Side-chain edits in a minibinder against a Bacteroidota SRPBCC protein

The target was a ligand-binding SRPBCC domain-containing protein: MTTIHLTTVIHAPIKACFDAARSVDAHLSSTSGTNEKVVAGRMTGLFEAGDVVTWEAKHLGVRQRLTVEIGRMIEPTFFEDQMLKGAFKSMRHEHHFVEENGATVMTDLFQYETPFGILGVLFDKLYLENYMRKFLQKRNLHLKHDLERA

The starting binder had 69 residues: QYHFDNEEDARRAMRRFAEALARFVRNGGKEFSDDLDDDDDDDDDDERDLKEAARAFYAAMVSAAERRQ

The site comprised a hydrophobic helical surface of the target (Leu119, Leu122, Phe123, Leu126, Tyr127), the neighboring Phe116 loop, and stretches around Leu60 to Gln64 and Lys85 to Phe88. The binder faced it with two helices and their connecting loop. All structures and outcomes here were computed, not measured. Each trial was compared with the parent sequence, the best design up to that point.

Trial 1. Arg68Leu replaced a binder residue near the C-terminus that hydrogen-bonded to the backbone of target Gly86. The variant scored far below the parent sequence and could not be placed reliably on the target. Leucine's side chain cannot donate a hydrogen bond, so a polar anchor was probably lost.

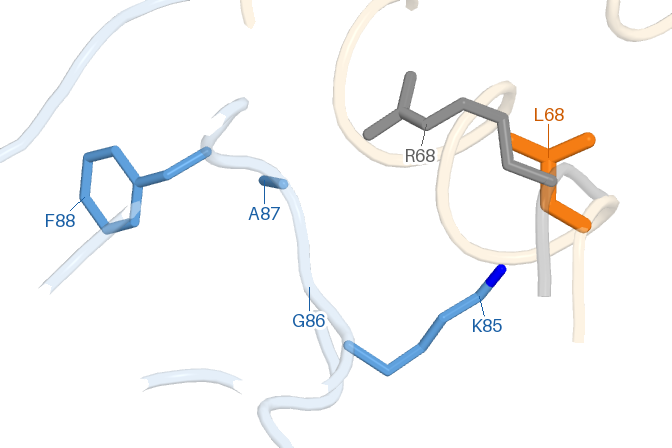
Arg68Leu beside target Lys85 to Phe88, with the old side chain gray, the new one orange and target residues blue. These views use one predicted model apiece and draw its polar contacts as dashes; the text follows the consensus of the predictions, so the two can differ.

Trial 2. Asp34Pro altered a binder loop residue that packed against and hydrogen-bonded to target Asn130. The edit was computed to be favorable and was carried forward. Proline kept the packing without the bond, and binder Lys51 gained contact with target Tyr127. The ring may have usefully stiffened the loop.

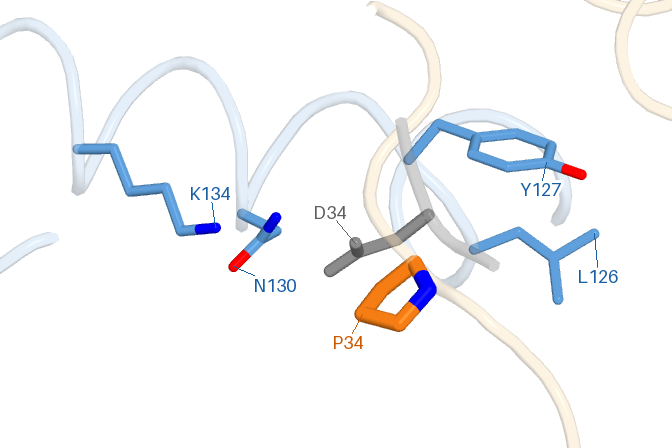
Asp34Pro with target Leu126, Tyr127, Asn130 and Lys134.

Trial 3. Phe17Leu + Ala18Val changed the first helix, where both residues touched target Leu119 and Phe17 also reached Phe123 and Leu126. The pair scored level with the parent sequence and was not kept. Both positions left Leu119: Leu17 held target Phe123 and Leu126, while Val18 grazed Leu126. This greasy surface apparently accepted alternative hydrophobic packing.

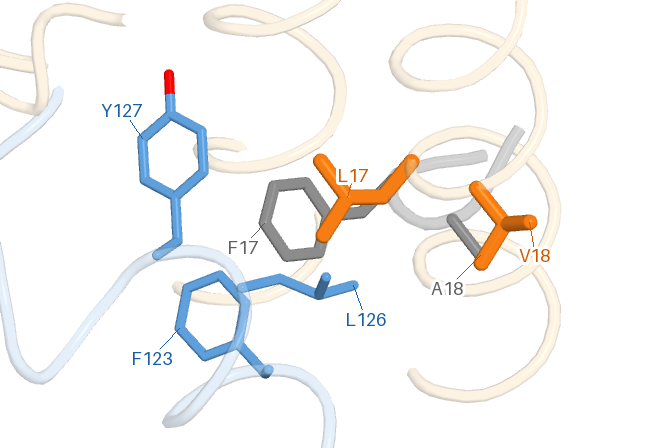
Phe17Leu + Ala18Val with target Phe123, Leu126 and Tyr127, the old binder superposed on the new pose.

Trial 4. Tyr58Ser + Glu66Tyr fell in the second helix. Tyr58 lay against target Leu60, Val62, Gln64 and Phe123 and hydrogen-bonded to Gln64, whereas Glu66 only brushed target Arg63 and Lys85. The variant underperformed severely in silico. Ser58 retained only Leu60, and Tyr66 hardly reached target Arg65. Removing the well-packed ring was the likelier cause, although it was not tested alone.

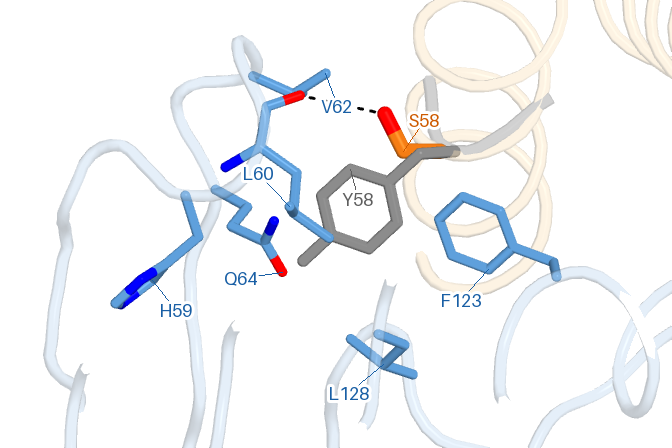
Tyr58Ser with target His59, Leu60, Val62, Gln64, Phe123 and Leu128.

Trial 5. Leu21Phe + Pro34Ile + Ala65Ser changed residues that touched target Leu122 and Leu126, Asn130, and Gly86, respectively. The combination was expected to hurt and was discarded. Phe21 kept only Leu126, Ile34 had no stable contact, and Ser65 stayed on Gly86. Poorer packing at 21 or the loss of proline's rigidity could have been responsible.

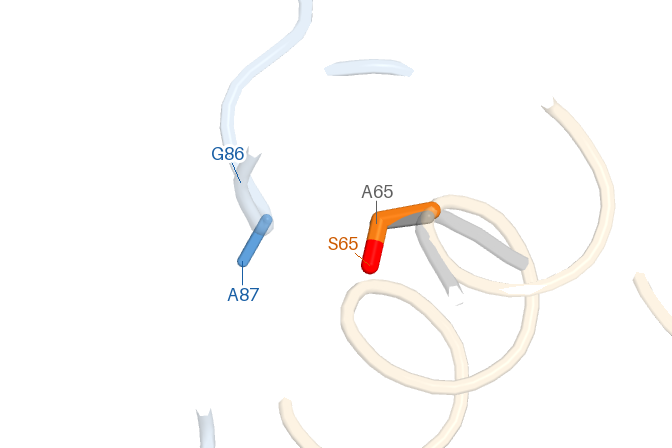
Ala65Ser with target Gly86 and Ala87.

Trial 6. Tyr2Phe + Asp44Ser + Ala65Gly combined two positions lacking steady target contact with one in the second helix that rested on target Gly86. This variant outperformed the parent sequence in silico and replaced it. Phe2 and Ser44 remained uninvolved, and Gly65 only skimmed target Lys85 and Gly86. However, binder Met61 gained target Thr114, binder Val62 gained Ala87, and binder Glu66 formed a backbone hydrogen bond to Lys85. Removing the methyl group may have let the helix settle closer, though no edit was isolated.

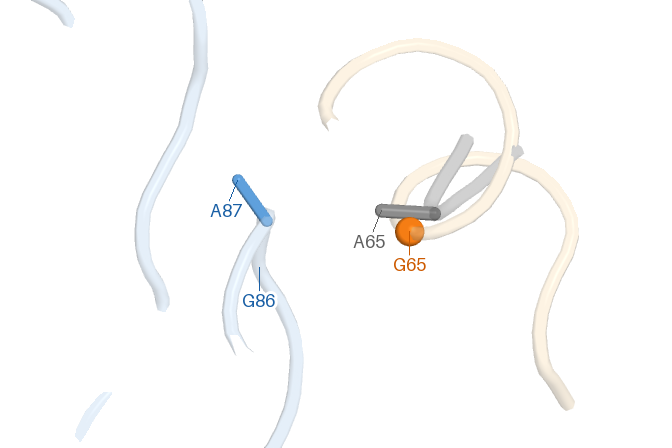
Ala65Gly with target Gly86 and Ala87.

Trial 7. Glu66Asp shortened the residue that made that backbone hydrogen bond to target Lys85. It was predicted to be tolerated, without gain, and was not adopted. The bond persisted, as would be expected if it depended little on side-chain length.

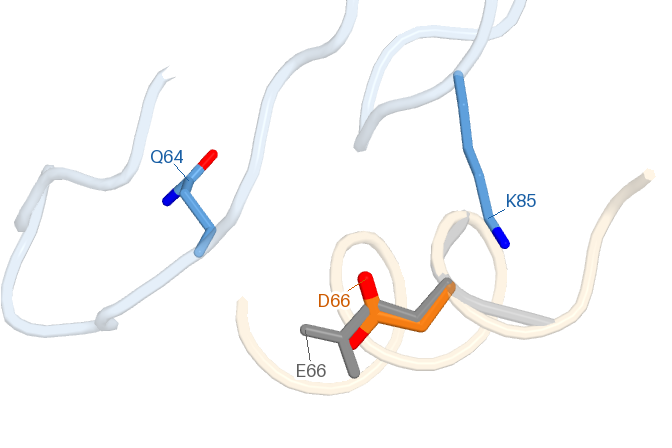
Glu66Asp with target Gln64 and Lys85.

Trial 8. Met14Gln + Phe32Pro changed a first-helix residue touching target Phe116 and Leu119 and a loop residue touching Leu126 and Tyr127. The pair was predicted to be advantageous and entered the parent sequence. Gln14 preserved methionine's contacts, Pro32 kept Leu126 alone, and binder Ala60 gained target Phe116. Another proline may have further ordered the loop, but the two effects could not be separated.

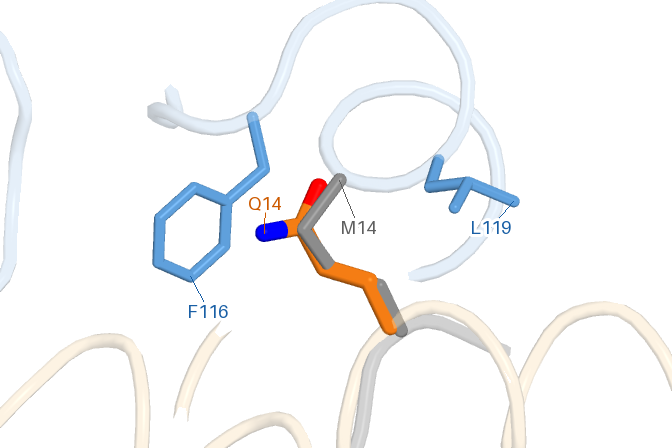
Met14Gln with target Phe116 and Leu119.

Trial 9. Gln14Phe + Ser33Phe + Pro34Tyr put aromatic rings where the binder had met target Phe116 and Leu119, grazed Tyr127, and touched Asn130, respectively. The result scored below the parent sequence and was dropped. Phe14 left Phe116 and lay on target Leu119, Leu122 and Phe123. Phe33 made a backbone hydrogen bond to Tyr127, and Tyr34 reached target Tyr131 and Lys134. Binder Phe17 and Ala18 lost Leu119, suggesting that the added bulk displaced existing packing.

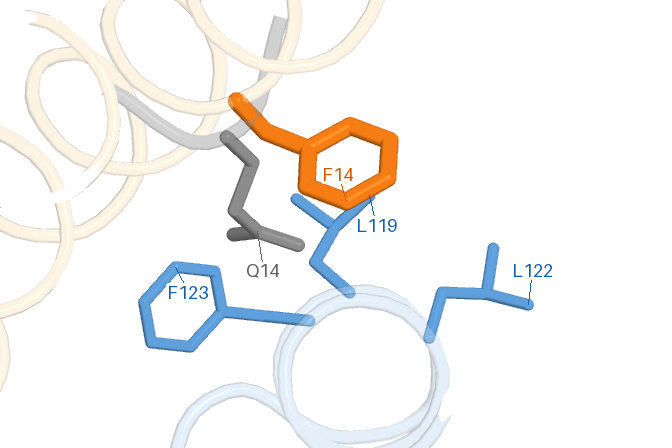
Gln14Phe with target Leu119, Leu122 and Phe123, the old binder superposed on the new pose.

Trial 10. In Ala18Met + Asp37Ser + Met61Ile, Ala18 had touched target Leu119, Asp37 had lightly met Leu60, Gly61 and Tyr131, and Met61 had spanned Thr114, Pro115, Phe116 and Phe123. The set was computed to be unfavorable and was rejected. Met18 stayed on Leu119, Ser37 disengaged, and Ile61 gained target Ala87 but lost Thr114 and Phe123. Branched isoleucine perhaps lacked methionine's flexible reach, though the other edits may have contributed.

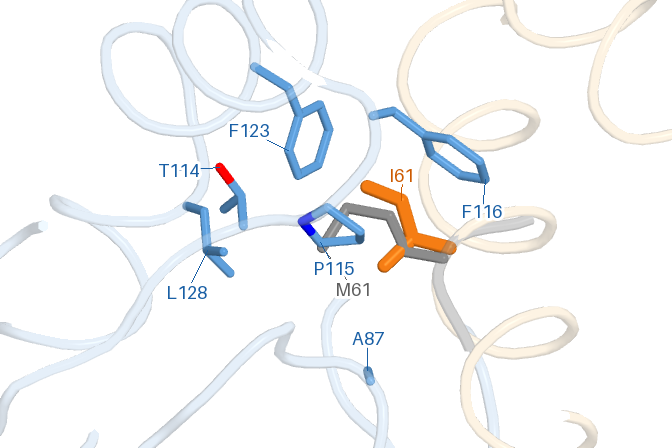
Met61Ile with target Ala87, Thr114, Pro115, Phe116, Phe123 and Leu128.

Trial 11. Asp41Glu + Tyr58Phe lengthened a loop residue without steady contact and removed the hydroxyl from the tyrosine bonded to target Gln64. The variant was predicted to be highly damaging, so the parent sequence stood. Glu41 stayed uninvolved. Phe58 still packed widely, adding target His59 and Ala87, but lost Phe123 and the hydrogen bond. Ser58 had lost these too, suggesting that the ring and its hydroxyl were needed together.

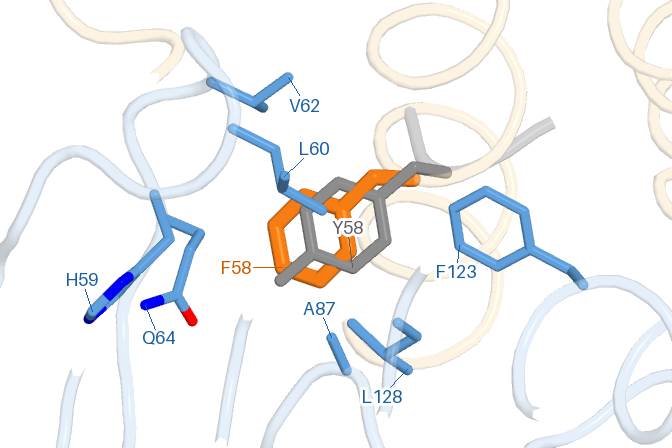
Tyr58Phe with target His59, Leu60, Val62, Gln64, Ala87, Phe123 and Leu128.

Trial 12. Asp5Glu + Asp37Glu extended a first-helix residue with no steady contact and a loop residue that grazed target Leu60, Gly61 and Tyr131. The computed outcome was essentially unchanged, and neither edit was retained. Glu5 remained unengaged, while Glu37 packed on Leu60 and hydrogen-bonded to its backbone. These new contacts brought no evident benefit.

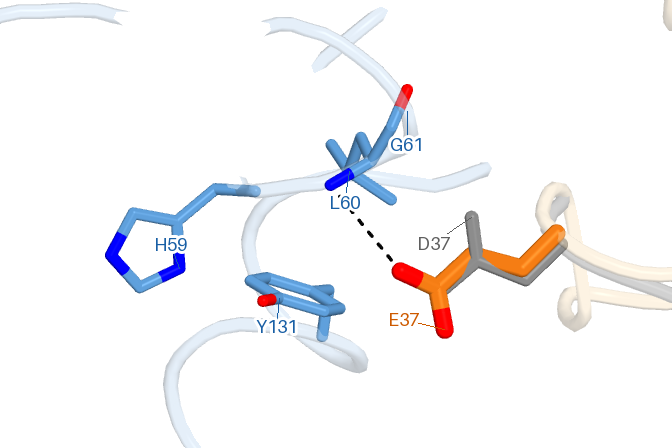
Asp37Glu with target His59, Leu60, Gly61 and Tyr131.

Trial 13. Ala10Val enlarged a first-helix residue resting on target Phe116. It scored about the same as the parent sequence and was set aside. Val10 kept the contact, but binder Phe17 lost target Leu119 and binder Ala60 lost Phe116, so the extra bulk seemed merely to redistribute packing.

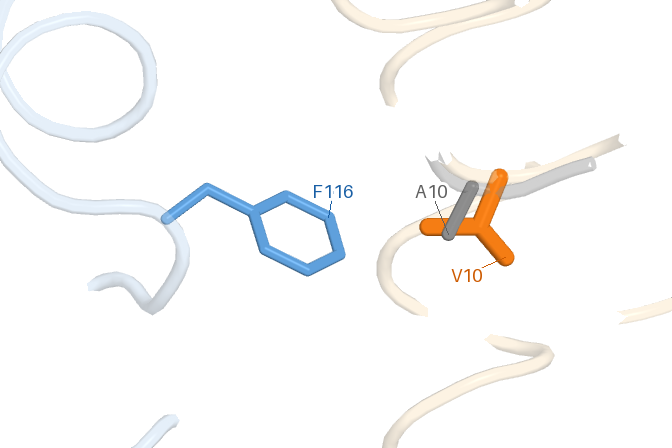
Ala10Val with target Phe116.

Trial 14. Asp5Glu was tried alone, at a position without steady target contact. It was predicted to be neutral and was not kept. Glu5 also stayed clear of the target, and the result implied that Asp37Glu had been roughly neutral in trial 12.

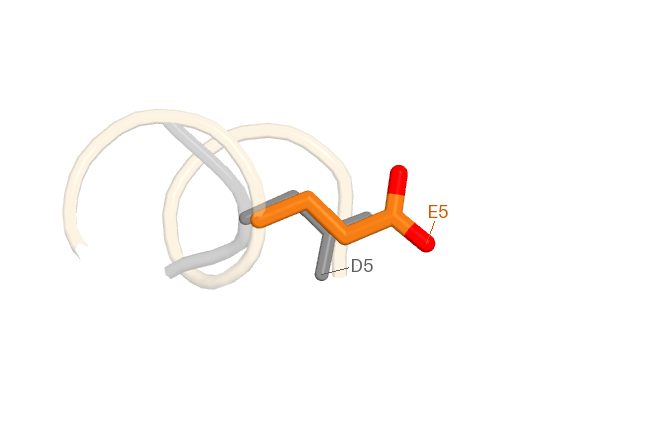
Asp5Glu, with no target residue near enough to draw.

Trial 15. Gln14Glu + Lys51Glu + Ala64Ile changed residues that touched target Phe116 and Leu119, skimmed Tyr127, and packed on Phe116, respectively. The variant fell far below the parent sequence in silico and was abandoned. No reliable pose emerged. New negative charge beside hydrophobic residues, or crowding of Phe116 by isoleucine, could have been the cause.

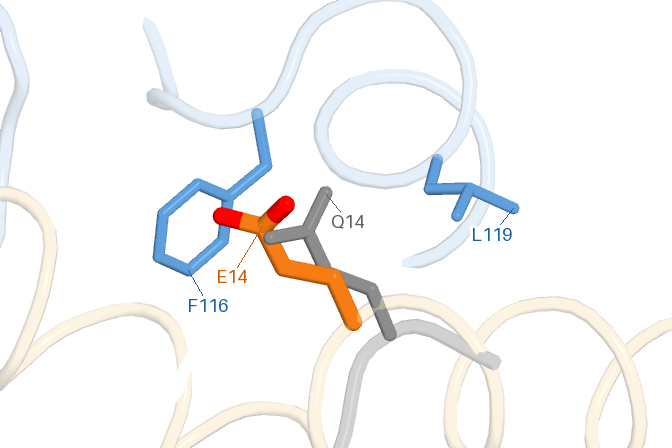
Gln14Glu with target Phe116 and Leu119, the variant superposed on the earlier design's pose.

Trial 16. Asp35Glu + Ala54Asp + Met61Tyr altered a loop residue without steady contact, an alanine against target Phe123 and Tyr127, and the methionine spanning Thr114 to Phe116 and Phe123. The combination was expected to hurt greatly and was not adopted. The model gave no trustworthy complex. Burying aspartate against aromatic rings was plausibly costly, and tyrosine may not have fitted methionine's space.

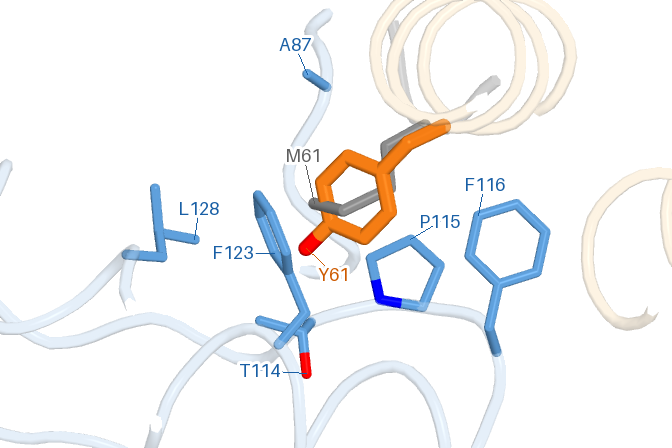
Met61Tyr with target Ala87, Thr114, Pro115, Phe116, Phe123 and Leu128.

The best design overall came from trial 8 and carried Tyr2Phe + Met14Gln + Phe32Pro + Asp34Pro + Asp44Ser + Ala65Gly. It scored far above the starting binder, with a confidently predicted interface: QFHFDNEEDARRAQRRFAEALARFVRNGGKEPSPDLDDDDDDDSDDERDLKEAARAFYAAMVSAGERRQ

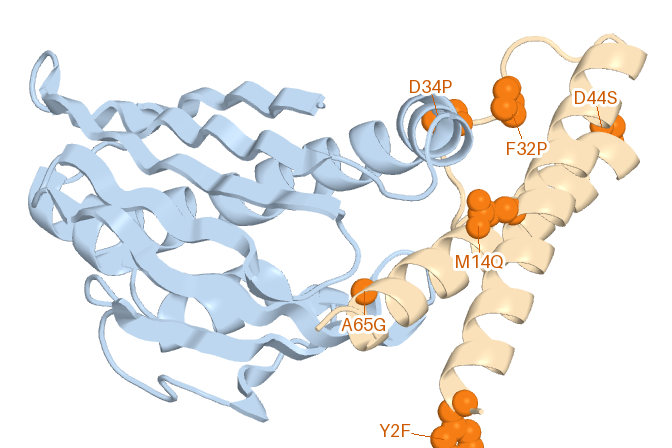
The final complex, with the target pale blue, the binder pale orange and side chains differing from the start as orange spheres.

The predictions favored hydrophobic cover of target Phe116 and the Leu119 to Tyr127 helix, supplied by binder Phe17, Leu21, Leu36, Phe57 and a flexible Met61, with small residues at 54 and 64. They also favored two polar anchors: binder Tyr58, bonded to target Gln64, and binder Arg68, bonded to the backbone of target Gly86 and Phe88. Proline suited binder position 34. Pro32, an uncharged Gln14 and a minimal residue at 65 were favored only as parts of combined edits, while conservative changes at 5, 10, 37 and 66 mattered little. The predictions argued against replacing either anchor and, less certainly, against acidic residues facing the hydrophobic surface or bulky ones that disturbed its packing.